The binder covers a mostly helical surface of lipoate–protein ligase, where leucines and a histidine lie among charged and polar side chains, with a short loop along one edge. It is a nanobody of 117 residues.

Target sequence: MYYGEFKAPKGVIKVSLALTGGVISEIHLSGDFFMYPEEALDDLEQLLVGAKAERAELSKLIEHFYEQRQIQAPMLTPDCFVEAIMRAVRR

Starting nanobody: QVQLVESGGGLVQPGGSLRLSCAASRSLASFFLVGWYRQAPGKERESVASHFLGGTTLYADSVKGRFTISRDNAKNTVYLQMNSLKPEDTAVYYCTTVERETLEDSWGQGTQVTVSS

All structures and outcomes here are computed, so statements about binding are predictions from a modeled interface and not measurements. Residues are numbered sequentially along each chain, without an antibody numbering scheme. Every replacement is in the binder, and each mutant is built from and compared with the best design so far.

What happens with L to G at position 33 and F to R at position 52?

Prediction: The effect is negative. The binder's L33 in CDR1 rested against target H64, and its F52 in CDR2 against target L47 and H64. The mutant has no reliable pose, perhaps because glycine removes a nonpolar side chain while arginine brings charge to a hydrophobic patch.

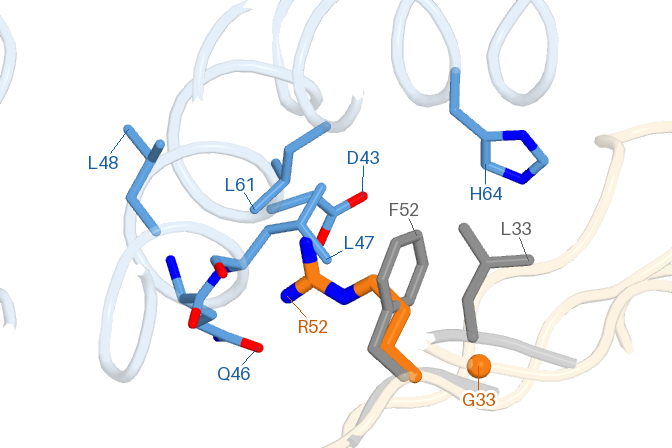
Replacements at 33 and 52, laid onto the earlier pose near target L47 and H64, with old side chains gray, new ones orange and target residues blue. The close-ups each come from a single predicted structure, whose polar contacts are dashed; the text goes by what most predictions agree on, which may be fewer bonds.

How about F to R at position 32 with L to D at position 103?

Prediction: This pair has a negative effect. Binder F32 lay against target E57 and L61, and L103 in CDR3 against target A56. With both charged, the model cannot place the binder confidently, which suggests that at least one site prefers a nonpolar group.

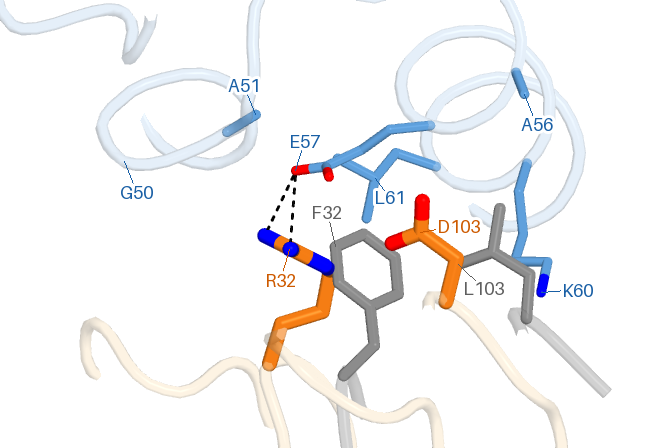
Replacements at 32 and 103 near target A56, E57 and L61.

What follows from F to L at position 52 and D to Q at position 105?

Prediction: The effect is neutral. Binder L52 keeps target L47 and exchanges H64 for L61, while Q105 hydrogen bonds to target K60 where aspartate made a salt bridge. Each replacement preserves a similar interaction, and the starting design stays.

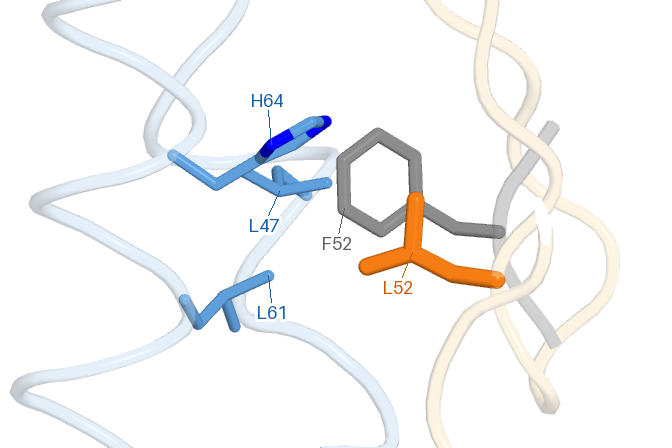
F to L at position 52 beside target L47, L61 and H64.

Now take L to F at position 33 and Y to H at position 59: what results?

Prediction: Little changes. Binder F33 leans on target H64 as leucine did, and CDR2 position 59 only grazes target Q68 with either ring. Neither replacement is kept.

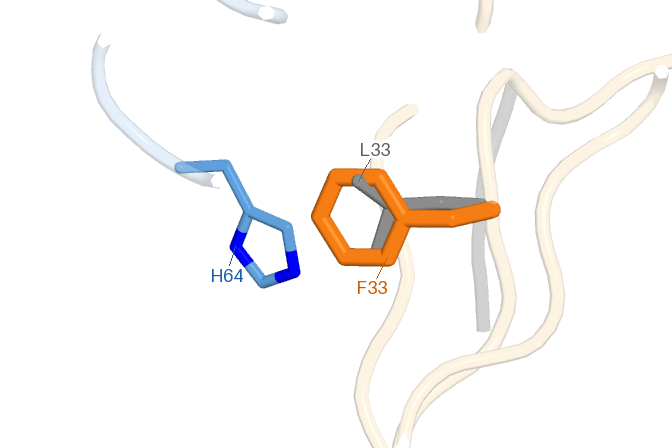
L to F at position 33 beside target H64.

What do T to S at position 56 and D to G at position 105 do?

Prediction: Their effect is negative, and no dependable pose emerges. Binder T56 touched target L47, and serine lacks its methyl group. Glycine at 105 has no side chain to offer target K60, unlike aspartate or glutamine. Either loss could matter.

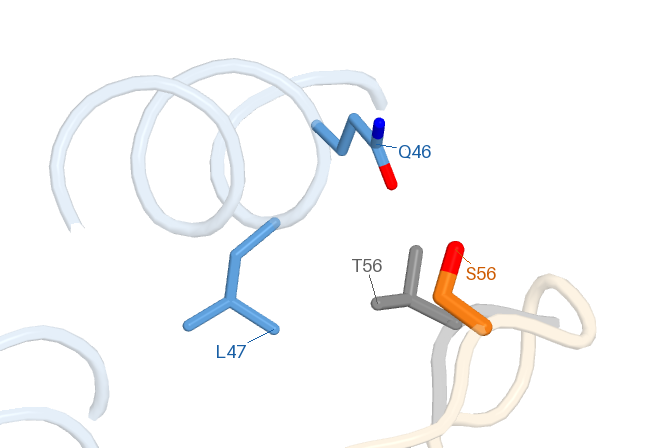
T to S at position 56, laid onto the earlier pose near target Q46 and L47.

And L to Q at position 58 with L to F at position 103?

Prediction: The effect comes out negative. Binder L58 in CDR2 lay against target D43 and Q68, with a backbone hydrogen bond to Q68, and L103 touched target A56. The longer amide or the larger ring may fit poorly, but the pose is too uncertain to tell.

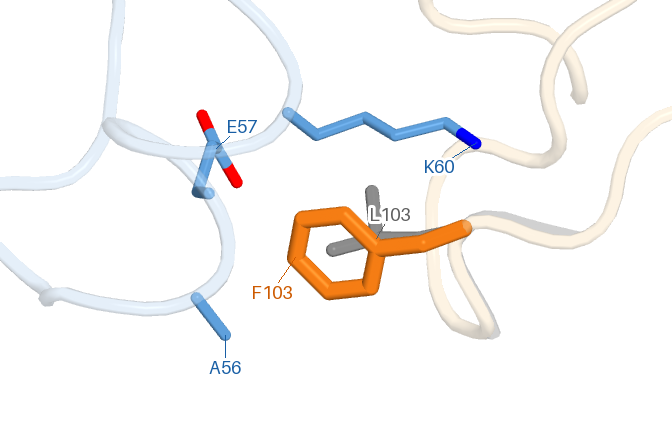
L to F at position 103, laid onto the earlier pose near target A56, E57 and K60.

What comes of F to L at position 32 and L to T at position 58?

Prediction: The effect is strongly positive. Binder L32 retains target E57 and L61 and adds K60. T58 sits against target F65 and Q68, leaving D43. In CDR3, R100 gains a hydrogen bond to the backbone of target G50, and L103 reaches target E57. The smaller side chains may let the binder settle closer, though their shares cannot be separated. This becomes the best design so far.

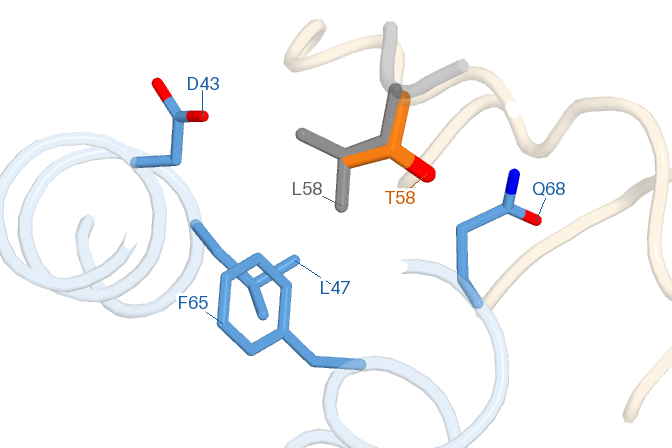
L to T at position 58 among target D43, L47, F65 and Q68.

What if L to F at position 32 is combined with Y to E at position 59?

Prediction: A large negative effect follows, with no trustworthy pose. Binder position 32 gives up the leucine that fitted against target E57, K60 and L61, while 59, which brushed target Q68 and R69, becomes charged. Leucine may be the better fit, but the glutamate clouds the comparison.

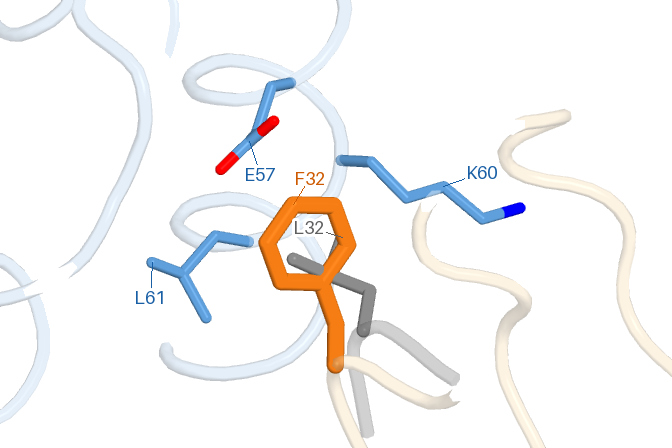
L to F at position 32 beside target E57, K60 and L61.

How does the design respond to G to F at position 54 and T to K at position 58?

Prediction: The response is negative. Binder G54 hardly touched target V49, whereas F54 lies on the loop at target G50 and A51. K58 forms a salt bridge to target D43 and a hydrogen bond to Q46, but leaves F65. The new contacts look favorable and do not explain the result; a long side chain at 58 may simply fit less well.

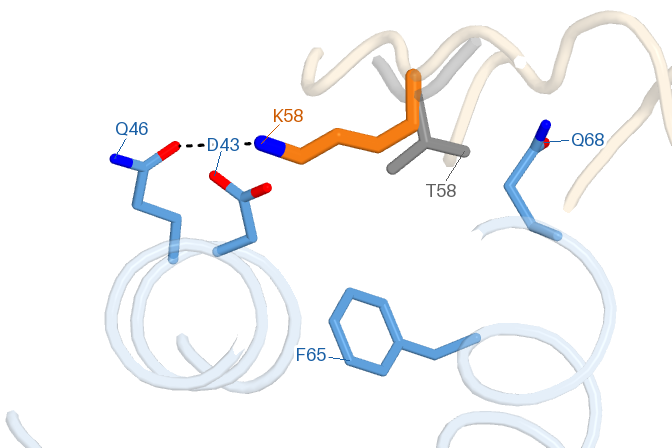
T to K at position 58 among target D43, Q46, F65 and Q68.

What about L to I at position 32 and L to Q at position 33?

Prediction: The effect is sharply negative, and the binder's placement becomes uncertain. These leucines covered target E57, K60, L61 and H64. Isoleucine branches closer to the backbone and glutamine is polar, so either shape or chemistry could be responsible.

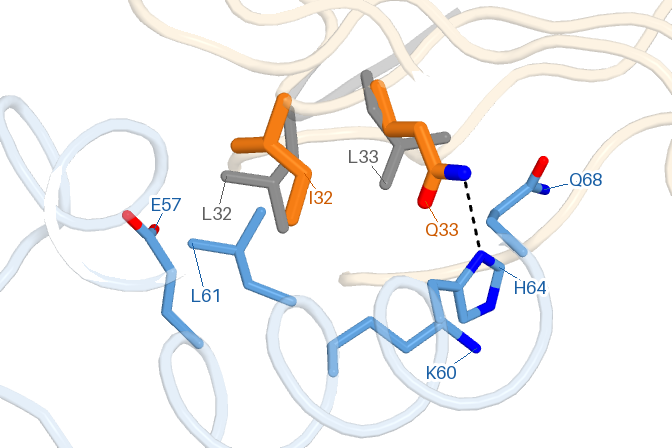
Replacements at 32 and 33 near target E57, K60, L61 and H64.

Where do L to R at position 32 and T to E at position 56 lead?

Prediction: They have a strongly negative effect and yield no reliable pose. Arginine might pair with target E57, but would also put charge near K60 and L61, where binder L32 sat. E56 adds a charge where threonine skimmed target Q46 and L47, and burying either charge could be costly.

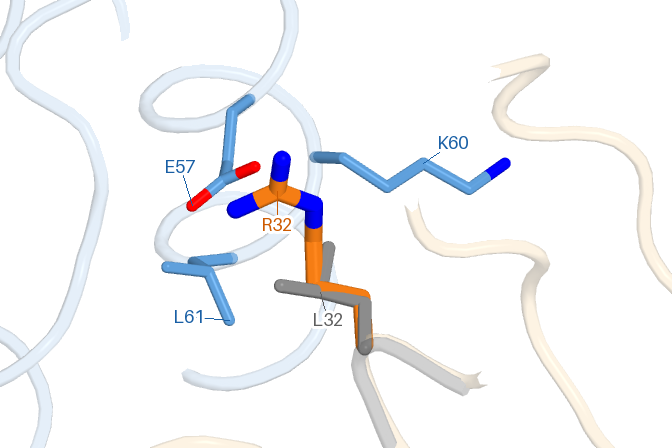
L to R at position 32, laid onto the earlier pose near target E57, K60 and L61.

What is the effect of S to A at position 50 with Y to G at position 59?

Prediction: It is roughly neutral. Binder A50 in CDR2 touches target Q68 in place of serine's hydrogen bond, and G59 still grazes Q68. Binder K64 also moves away from the like charge of target R69. Neither the hydroxyl nor the ring seems essential here, and the mutant is set aside.

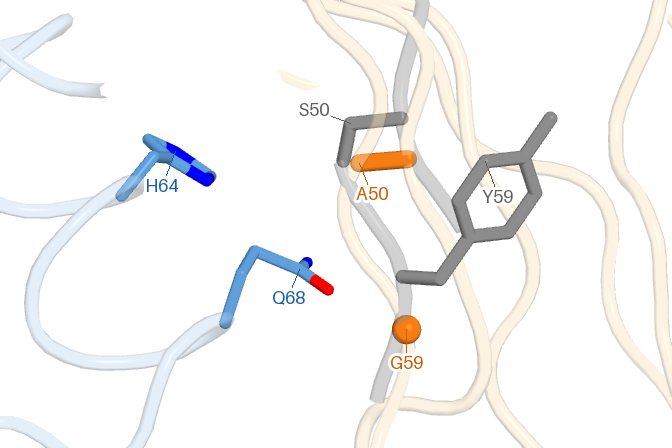
Replacements at 50 and 59 near target H64 and Q68.

What happens with T to E at position 57 and T to S at position 58?

Prediction: The effect is positive and large. Binder position 57 has no steady target contact before or after. S58 trades threonine's packing on target F65 and Q68 for hydrogen bonds to Q68, including through the backbone. Binder Y37 and S50 gain contact with target H64, and T56 with target Q46. Serine's small polar side chain is the likelier cause, though it is not tested alone. Both replacements carry forward.

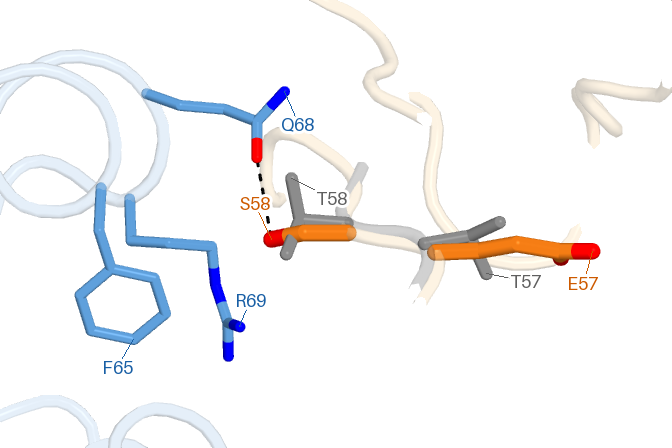
Replacements at 57 and 58 near target F65, Q68 and R69.

How do L to I at position 53 and T to A at position 56 fare?

Prediction: Their effect is positive. Binder I53 brushes target G50 and A51, where leucine had no lasting contact. A56 loses threonine's hydrogen bond to the backbone of target Q46 but still nestles against Q46 and L47, so a methyl group seems sufficient. Binder R100 now lies against target E57, while Y37 loses its hydrogen bond to target E67. This pair joins the best design so far.

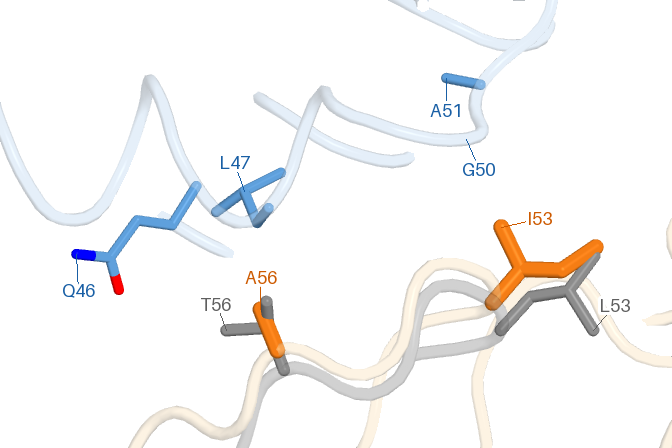
Replacements at 53 and 56 near target Q46, L47, G50 and A51.

What results from F to I at position 52 and Y to T at position 59?

Prediction: The effect is heavily negative, and the binder adopts a different pose. Its F52 spanned target L47, L61 and H64, whereas I52 meets D43, L47, F65 and R69. Binder position 59 loses its backbone hydrogen bond to target R69. Since leucine was tolerated at 52 and glycine at 59 in earlier designs, branching next to the backbone may be the difficulty.

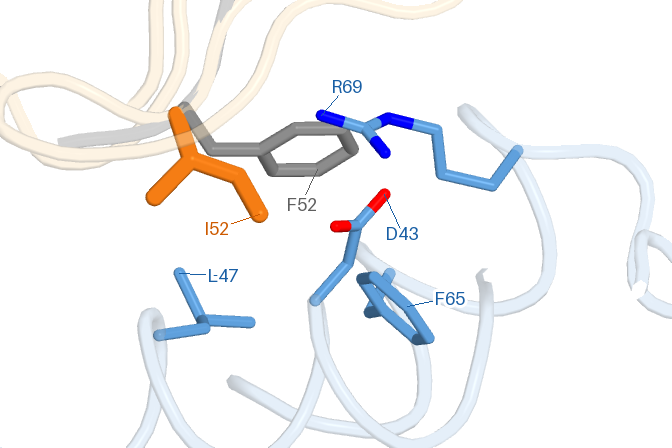
F to I at position 52, with the old binder laid onto the new pose near target D43, L47, F65 and R69.

And S to N at position 50 together with D to E at position 105?

Prediction: This mutant shows a negative effect. Binder E105 keeps the salt bridge to target K60, but N50 merely touches target Q68, where serine hydrogen bonded to H64 and Q68. Binder Y37 and F52 lose target H64, and Y37 turns to E67. Alanine was tolerated at 50 earlier, so asparagine's bulk is a plausible cause.

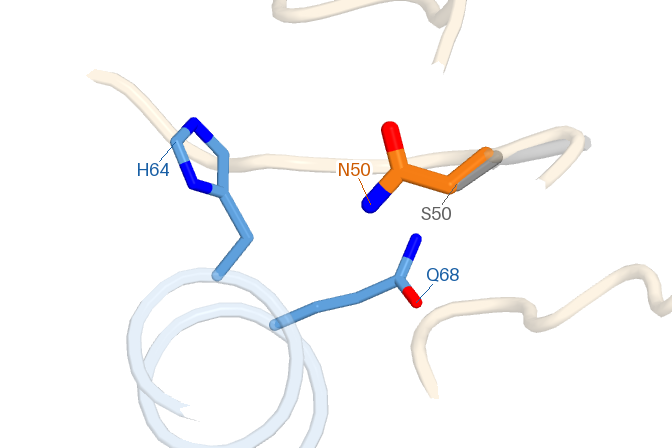
S to N at position 50 beside target H64 and Q68.

What do L to Q at position 32 and R to G at position 100 bring?

Prediction: They bring a negative effect. Binder Q32 hydrogen bonds to target E57 but gives up K60 and L61. G100 loses arginine's salt bridge to target E57 and its hydrogen bond to the G50 backbone. These losses apparently outweigh removing a positive charge from beside target K52.

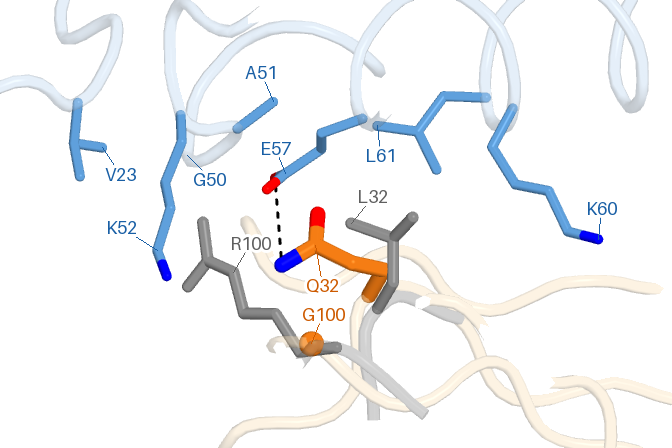
Replacements at 32 and 100 near target G50, K52, E57, K60 and L61.

How about S to R at position 58 and L to I at position 103?

Prediction: The effect is strongly negative. Binder R58 gains a salt bridge to target D43, but abandons serine's hydrogen bonds to Q68 and R69 and sits near the like charge of R69. I103 still covers target A56 and E57, without leucine's backbone hydrogen bond to K60. Binder K64 also loses its salt bridge to target E39. As with lysine at 58, reaching D43 accompanies weaker predicted binding.

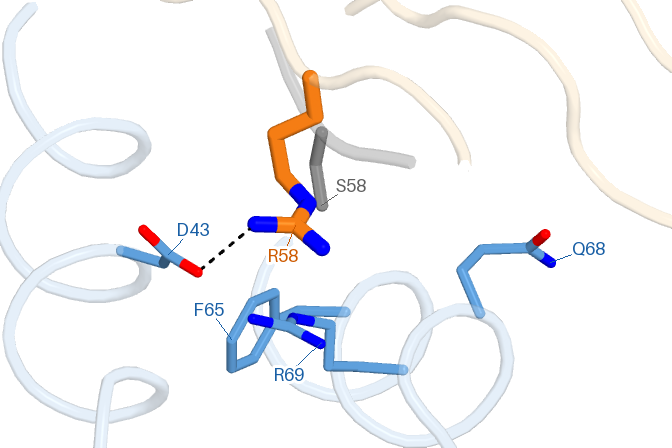
S to R at position 58 among target D43, F65, Q68 and R69.

What follows from R to L at position 100 and L to P at position 103?

Prediction: The negative effect is large. Binder L100 touches target A56 and E57 but cannot make arginine's salt bridge or hydrogen bond. P103 loses leucine's hold on target A56 and E57 and only grazes K60; proline also lacks a backbone NH. Despite new backbone bonds from binder E99 and T102 to target K60, contacts with target L61 and H64 are lost elsewhere, suggesting a wider disturbance.

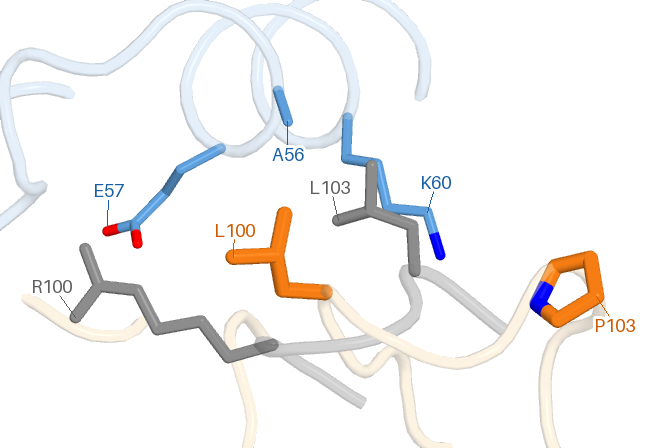
Replacements at 100 and 103, with the old binder laid onto the new pose near target A56, E57 and K60.

The best design overall carries F to L at position 32, L to I at 53, T to A at 56, T to E at 57 and L to S at 58. Its modeled interface is confident, and it is predicted to bind far better than the start.

Final nanobody: QVQLVESGGGLVQPGGSLRLSCAASRSLASFLLVGWYRQAPGKERESVASHFIGGAESYADSVKGRFTISRDNAKNTVYLQMNSLKPEDTAVYYCTTVERETLEDSWGQGTQVTVSS

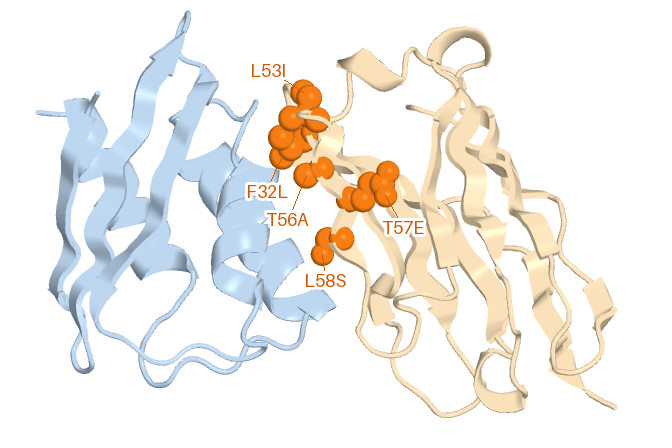
The whole final complex, with the target pale blue, the binder pale orange and side chains that differ from the start as orange spheres.

For this target, the predictions favor nonpolar cover over L47, L61 and H64, supplied by the binder's L32, L33 and F52, with framework Y37 alongside. They favor small binder side chains nearby: alanine at 56 against target Q46 and L47, and serines at 50 and 58 to hydrogen bond with target H64, Q68 and R69. Around the charged edge, the preferred design pairs binder R100 with target E57, E101 with target K52 and D105 with target K60, while L103 lies on target A56 and E57.

The predictions disfavor long basic residues at binder position 58, charged or polar residues at 32, isoleucine at 32 or 52, extra bulk at 50, and giving up R100 or L103. Because the replacements come in pairs, these are tendencies, and they suggest that a close fit counts for more here than an added salt bridge.